Q: The target is oligoribonuclease: MSADLPNLIWVDCEMTGLDIQSDALVEIAVLVTDAQLNVLGEGIDLVIKCDPAKLNNMQQVVIDMHTNSGLINEIPNGTTLEKADQAIINYLKKYAPAEGKSPLAGNSVYVDRAFIARDLPLLNKYLHYRTIDVSTIKELARRWHPKTYFAAPAKDGNHRALGDIRDSIAELDYYRSAIFIP
The starting nanobody is: QVQLQESGGGLVQAGGSLRLSCTVSGRISSNGYLGWFRQAAGKGREFVAAMSVSGDSTYHTDSVKGRFTISKDSAKNTMYLQMNSLKPEDTAVYYCAHIFNLLKVDIDILDNNWGQGTQVTVSS

A model of the two together, with the target as the first chain:
Amino acid sequence: MSADLPNLIWVDCEMTGLDIQSDALVEIAVLVTDAQLNVLGEGIDLVIKCDPAKLNNMQQVVIDMHTNSGLINEIPNGTTLEKADQAIINYLKKYAPAEGKSPLAGNSVYVDRAFIARDLPLLNKYLHYRTIDVSTIKELARRWHPKTYFAAPAKDGNHRALGDIRDSIAELDYYRSAIFIP
Amino acid sequence: QVQLQESGGGLVQAGGSLRLSCTVSGRISSNGYLGWFRQAAGKGREFVAAMSVSGDSTYHTDSVKGRFTISKDSAKNTMYLQMNSLKPEDTAVYYCAHIFNLLKVDIDILDNNWGQGTQVTVSS
């Protein structure tokens, strides 16, 4: 039964801000798991260059966040959206070859989906329309299983986008074992 | 897991001062933030002030800049919000928080660790 389910495409994005009309995607990481959350491959993490004006217009808190993570210094030498899109597809053909069948997974992943739909049309078409959003499980755990929610393991929080994906996978795995009936 | 507990709320006259405390236990991210949010009756939770865990950055929303000061005592694992020149509009429940991504705090509210809140009421 579980062997018939498509693999999951995990994504995390970094942006200059959250306004889809004015802000730029500046990093995307992608990692594939099977239906049982076993990681397949090492993933891909791409820094994407953007218009310098968008960097100059970031809110100070965003500037500081990207400075502390080191991302701000990498953006000028980042790849293009078109090259990032193709590189992601090349990675996915190896680990999630069933085009259009794999759900998008992550935390609050509707935000990431919006930027993907705008900027990465190949990736957007490759994804199934369904999502697996760990934040939904956390919402329910906070309401129905608060002891489990408060006992969740600490996140690393020290990694950029790819590390954040690994945190999200571990978090979903925690809730699977703690809340879902085997 | 990180646990946060606020204290120091209460009733104060307009123009007065209060200092809120937040005791932090557990492991916190060196790339994260400690901060204060507030929620007035019938309104959404709004950002008040934050400081980076790792260092020297502080942030204040415009309506409290110059009146509120965020600080910490690392030896006591305690964060403070000094609130001066209080106005009736500052009346709210104040929450301390450990925040992983300050840009996404309103979206990823459950990714962060929150205290239980302390009531601040400013009378005219």
Where do they meet?

A: The site spans target helices around V61–S69 and S135–F150, and loops including L18, N107–S108 and A152–R160. Binder CDR3 dominates: L103 and I107 lie against target L18, L110 against target K138, E139 and Y149, and D111 forms salt bridges with target K138 and K155. Numbering is sequential along each chain, with no antibody scheme. All structures and outcomes here are computed, and none has been measured.

Q: What's the verdict on N31G+N101D+K104R+D106E?

A: Neutral: predicted binding is about the same, so the starting design remains the incumbent. Binder R104 gains a salt bridge to target D112 and a hydrogen bond to target C13's backbone. However, G31 loses the bond to target N158, and D101 puts negative charge near target E14. These effects may cancel.

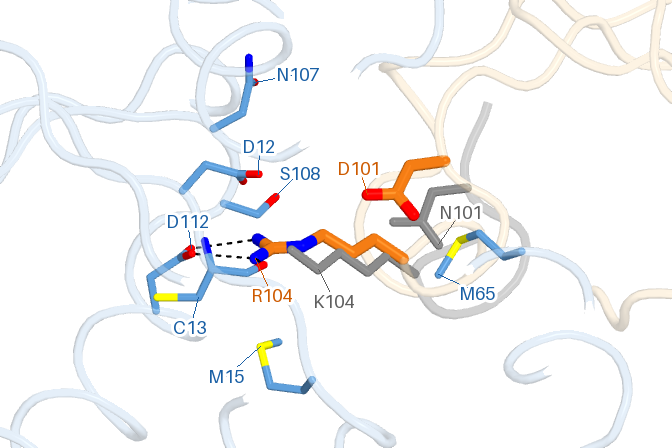
K104R and N101D near target C13, M65 and D112, with old side chains gray, new ones orange and target residues blue. In every panel, a dashed line is a polar contact in that particular model; the text counts only contacts that most of the models share.

Q: Is this binder improved by S57N+F100P+L103D+I107P?

A: It appears not; predicted binding is far worse, with no reliable pose. Binder L103 and I107 originally cover the hydrophobic patch around target L18. Aspartate is costly to bury, and two prolines may distort CDR3.

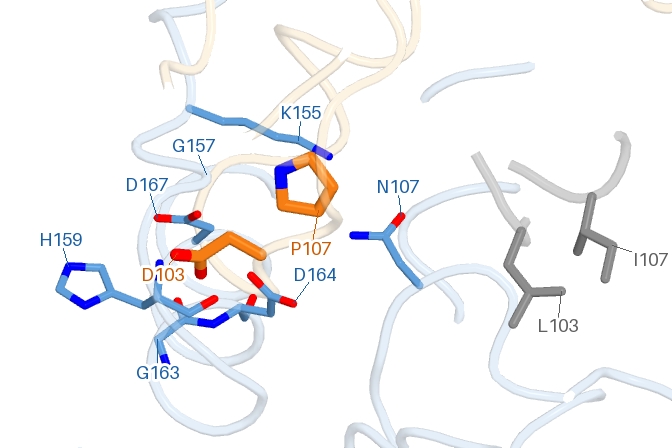
L103D and I107P, overlaid on the earlier pose, with target N107, K155 and H159.

Q: I need a binder at least as good as the incumbent. Does N31V+Y59L+N101W+L103S clear that bar?

A: No, it is predicted to fall far short and finds no convincing placement. Valine and leucine side chains cannot make the hydrogen bonds that binder N31 and Y59 offer target N158 and D64. Serine is probably too small and polar to replace L103.

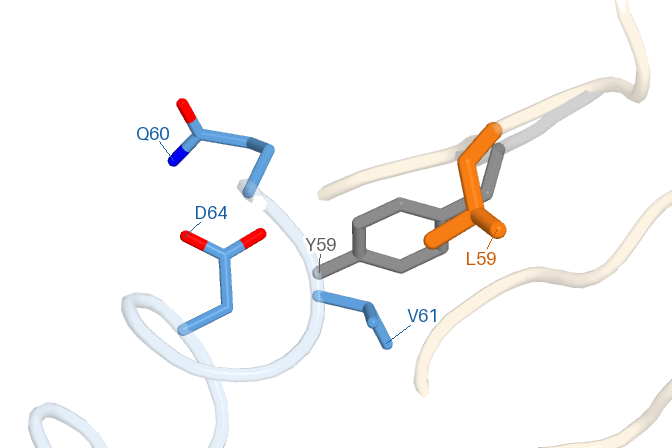
Y59L, overlaid on the earlier pose, with target Q60, V61 and D64.

Q: What's the verdict on S30N+N31L+D108S+L110A?

A: Unfavourable, with much weaker predicted binding and an uncertain pose. Alanine removes most of the binder side chain resting against target K138, E139 and Y149. The hydrogen bonds from binder N31 and D108 are also at risk, so blame can't be assigned.

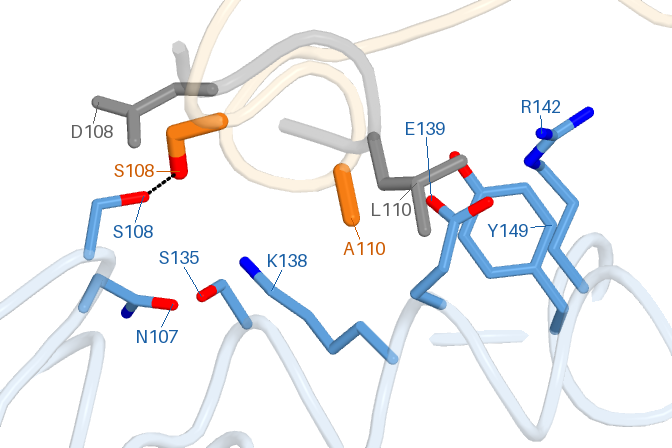
L110A and D108S with target S108, K138, E139 and Y149.

Q: Is this binder improved by Y59K?

A: It appears not; modelled binding worsens, and no dependable pose emerges. In CDR2, the tyrosine lies along target Q60, V61 and D64 and hydrogen-bonds to D64. Lysine could pair with that aspartate, but opposite charge alone seems an inadequate substitute.

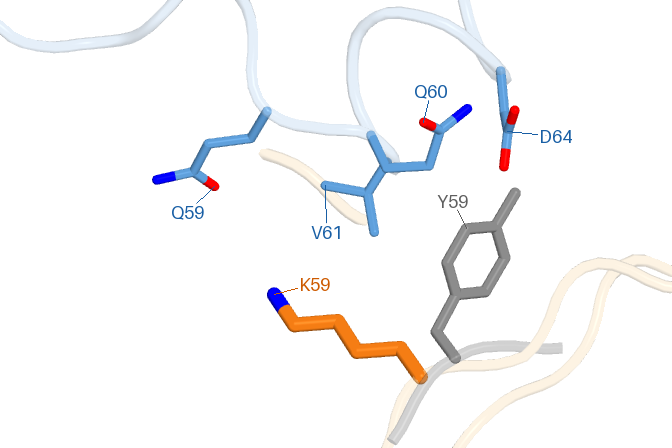
Y59K with target Q60, V61 and D64.

Q: Does N31M+L103N+K104Y+L110Y at least match the incumbent?

A: No, predictions put it far below, without a trustworthy pose. Asparagine brings a polar group to the greasy surface of target L18, V62 and M65, while tyrosine may be too bulky for binder L110's place.

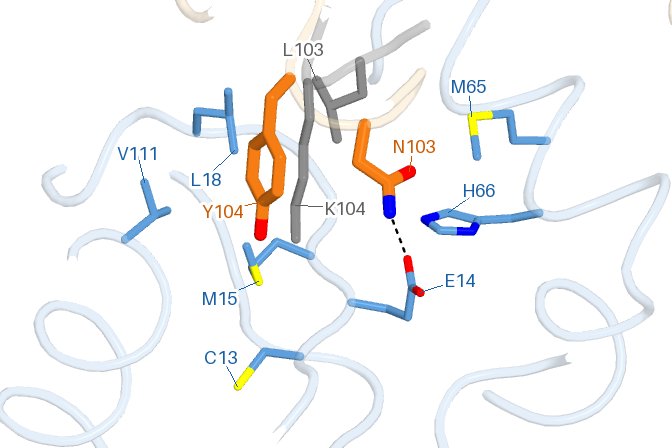
K104Y and L103N with target M15, L18 and M65.

Q: What's the verdict on Y59T+F100D+I107Y+D108N?

A: Unfavourable: computed binding drops sharply, and the placement is unresolved. All four positions touch the target in the incumbent. Losing the rings that meet target V61 and K155 could matter, as could crowding target L18 with binder Y107.

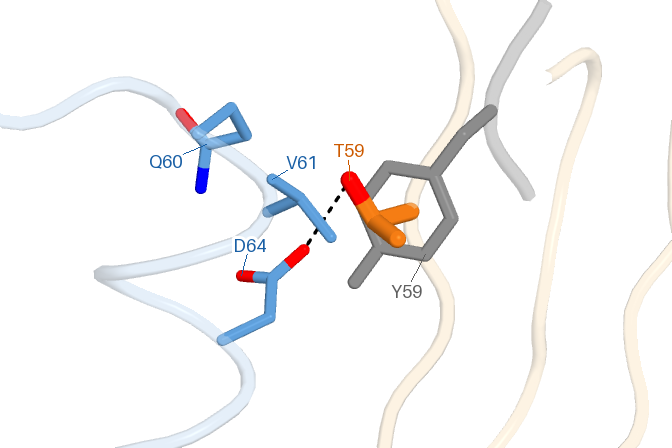
Y59T with target Q60, V61 and D64.

Q: Is this binder improved by S29T+S30Y+N31L+Y59W?

A: It appears not; expected binding is far weaker, with no credible pose. CDR1 loses the amide that bonds to target N158, and tryptophan may not reproduce binder Y59's bond to target D64.

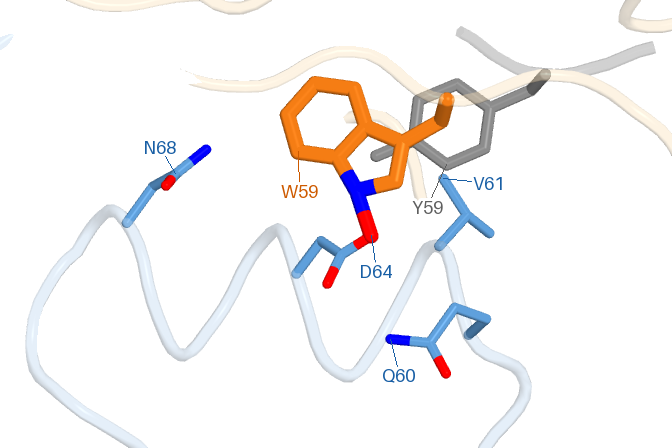
Y59W with target V61, D64 and N68.

Q: Does Y59F+I107D+L110A hold level with the incumbent or better?

A: No, it falls well short in the predictions and cannot be placed reliably. Phenylalanine lacks the hydroxyl for target D64, aspartate brings charge toward target L18 and V111, and alanine shrinks the contact around target Y149. Any could contribute.

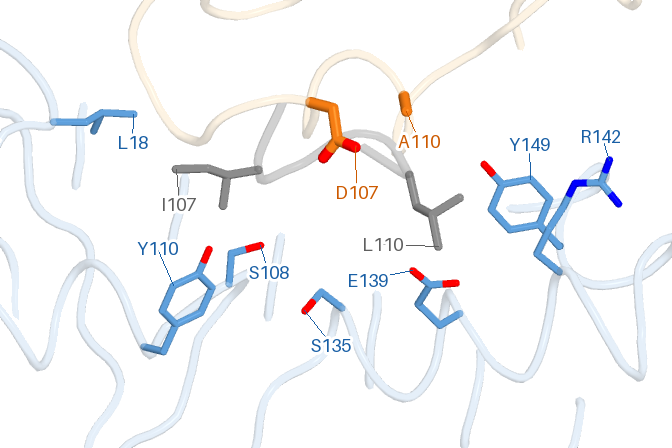
L110A and I107D, overlaid on the earlier pose, with target L18, E139 and Y149.

Q: What's the verdict on I28T+F100Y+K104R+D106M?

A: Favourable: predicted binding improves, making this the incumbent. Binder Y100 stays against target K155 and adds a hydrogen bond from its backbone to target H159. R104 trades contact with target L18 for a salt bridge to target D112 and a bond to target N107's backbone. T28 and M106 make no consistent contact. K104R also appears in the neutral variant, so it doesn't guarantee a gain.

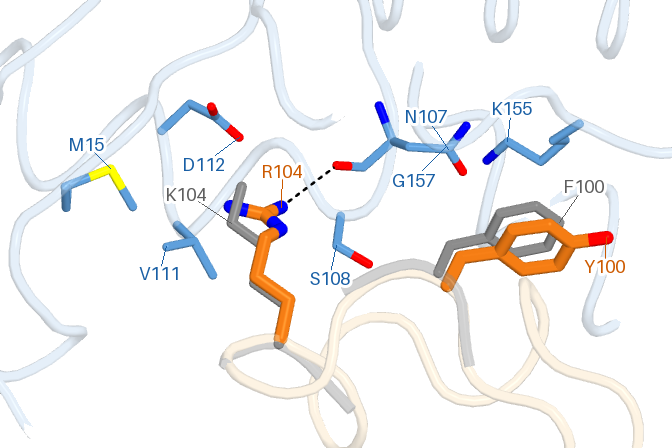
K104R and F100Y with target N107, D112 and K155.

Q: Is this binder improved by L103W?

A: It appears not; predicted binding hardly changes, and leucine stays. Tryptophan covers the same hydrophobic patch and reaches target M15, but binder R104 loses its links to target N107 and D112. The patch seems to tolerate bulk without rewarding it.

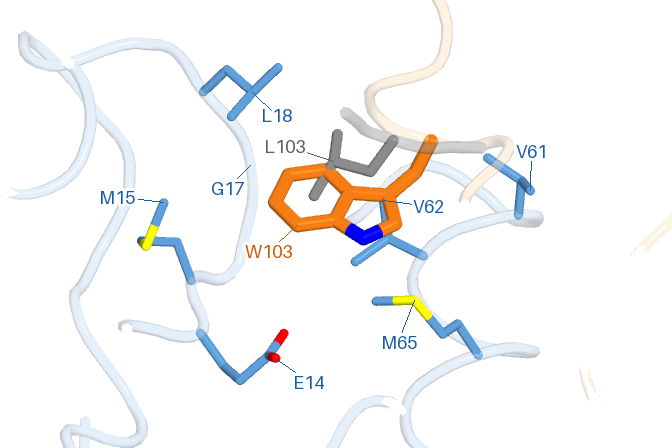
L103W with target M15, L18, V62 and M65.

Q: With the incumbent as the bar, does Y33D+Y59F+N101Y+D108E clear it?

A: No, modelled binding falls far short, and the pose is unreliable. Binder Y33's ring against target V61 gives way to a charge, and position 59 loses its hydroxyl. The larger residues at 101 and 108 may disturb contacts with target H159 and S108.

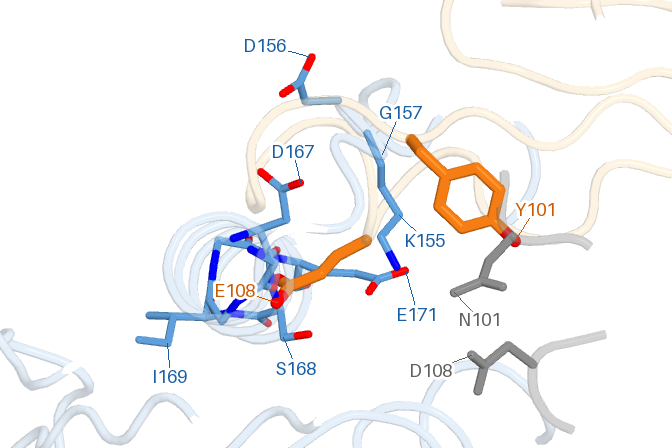
D108E and N101Y, overlaid on the earlier pose, with target K155, D164 and E171.

Q: What's the verdict on N31G+N101D+M106E+D108F?

A: Unfavourable, with far weaker computed binding and no settled pose. G31, D101 and E106 all occur in the earlier neutral variant, which casts suspicion on D108F: phenylalanine's side chain cannot hydrogen-bond to target S108. The backgrounds differ, so that remains an inference.

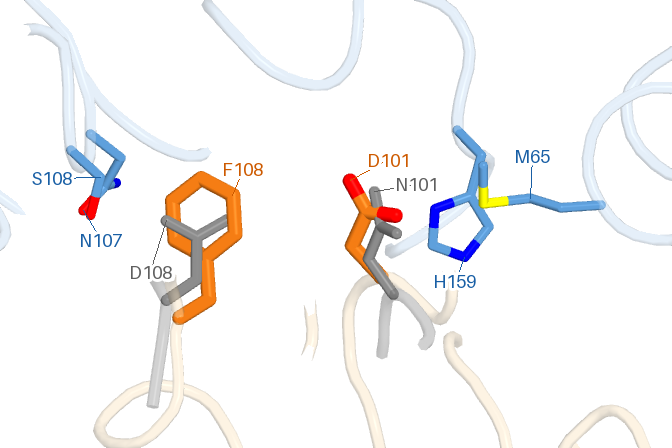
D108F and N101D with target N107, S108 and H159.

Q: Is this binder improved by D111N?

A: It appears so; predicted binding strengthens, and this becomes the incumbent. The CDR3 aspartate pairs with target K138 and K155 but sits near negatively charged target E171. Asparagine hydrogen-bonds to both lysines, probably relieving that repulsion. Binder R104 and D108 also gain contacts with target S108.

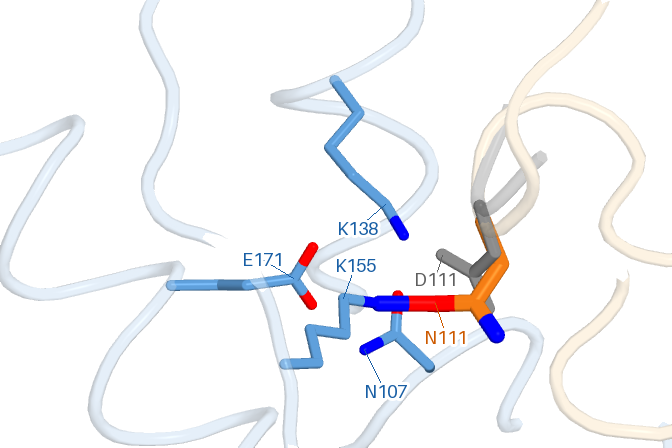
D111N with target K138, K155 and E171.

Q: Is S30K+S57F+Y59N+V105A at least as good as the incumbent?

A: Yes, it is predicted to surpass it, and takes over. Binder F57 lies against target D64, T67 and N68, where serine made no lasting contact. N59 keeps the hydrogen bond to target D64, so tyrosine is dispensable in this setting. K30 rests on target N158 and bonds to it through its own backbone, while A105 stays clear. The credit can't be divided.

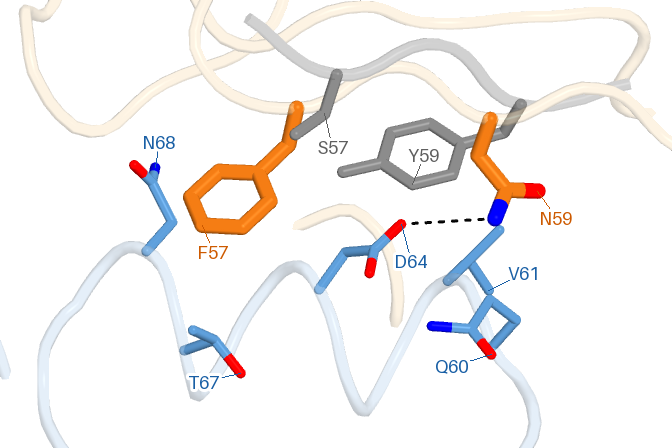
Y59N and S57F with target V61, D64, T67 and N68.

Q: What's the verdict on I109G+N111D+N113F?

A: Favourable: expected binding improves, giving a new incumbent. Binder F113 settles against target P153 and A154, a nonpolar surface suited to a ring. D111 restores the salt bridge to target K138, and G109 only grazes target Y149. Framework Q1 and R45 gain contacts with target A154 and F150, though binder N59 loses its own. Aspartate's return isn't isolated, so it may simply be tolerated.

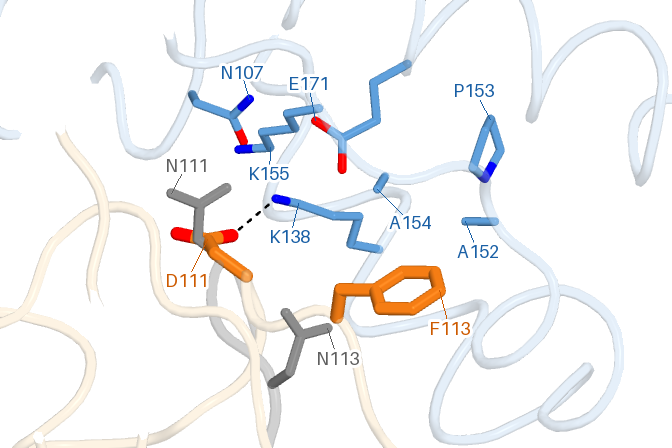
N111D and N113F with target K138, P153 and A154.

Q: Is this binder improved by Y33E?

A: It appears not; predicted binding is much worse. The CDR1 tyrosine only brushes target D64, M65 and N68, and glutamate makes no stable contact, so direct contacts explain little. Repulsion from target D64 or a shifted loop is possible, and binder K30 does lose target N158.

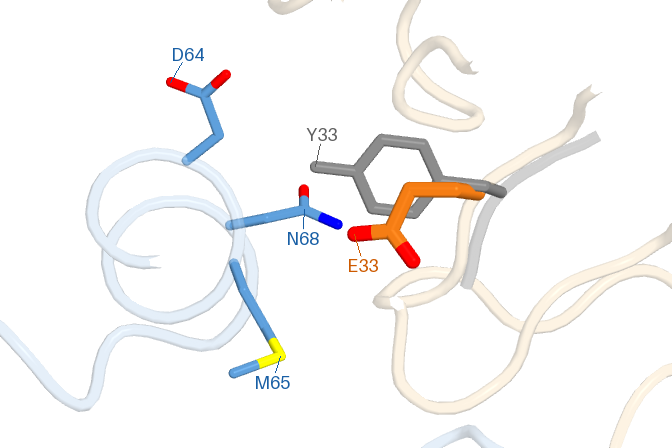
Y33E with target D64, M65 and N68.

Q: Does R27V+R104Y+F113V meet the incumbent's standard?

A: No, it is predicted to fall far short. Binder Y104 still touches target L18, but V27 loses the salt bridge to target D156, and V113 no longer reaches target P153 and A154. Binder Q1 lets go there too. A weakened hold on that loop plausibly explains the drop.

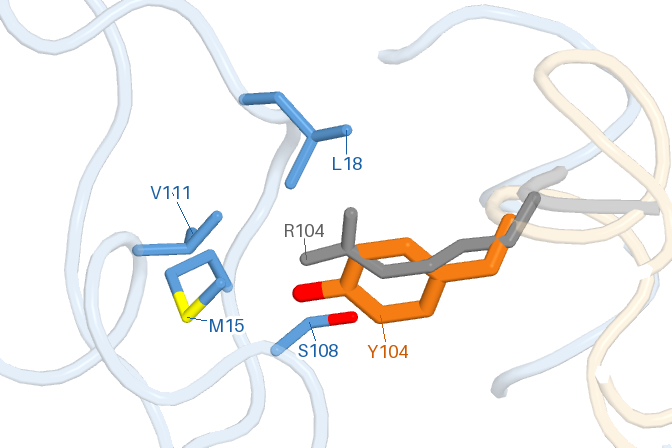
R104Y with target M15, L18 and V111.

Q: Which design comes out best?

A: The one completed by I109G+N111D+N113F, with a confidently modelled interface and far better predicted binding than the start. It carries I28T+S30K+S57F+Y59N+F100Y+K104R+V105A+D106M+I109G+N113F.

Its sequence is: QVQLQESGGGLVQAGGSLRLSCTVSGRTSKNGYLGWFRQAAGKGREFVAAMSVSGDFTNHTDSVKGRFTISKDSAKNTMYLQMNSLKPEDTAVYYCAHIYNLLRAMIDGLDNFWGQGTQVTVSS

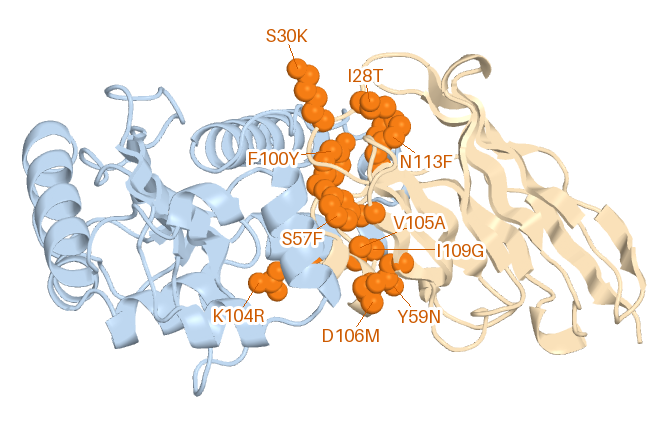
The final complex, with the target pale blue, the binder pale orange and side chains that differ from the start as orange spheres.

Q: What does this target want from a binder?

A: The predictions favour hydrophobic CDR3 residues at 102, 103 and 106 against target L18, V61 and M65, and leucine at 110 among target K138, E139 and Y149. They favour aromatics at binder 57, 100 and 113, meeting target D64–N68, K155 and P153–A154 respectively. Binder R27 supplies positive charge for target D156, and position 111 needs a partner for target K138, with asparagine or aspartate fitting depending on context.

They disfavour acids at binder 33 and lysine at 59. Small or polar residues at 103, alanine at 110, CDR3 prolines and replacements for D108 also look risky, though those appear only in combinations.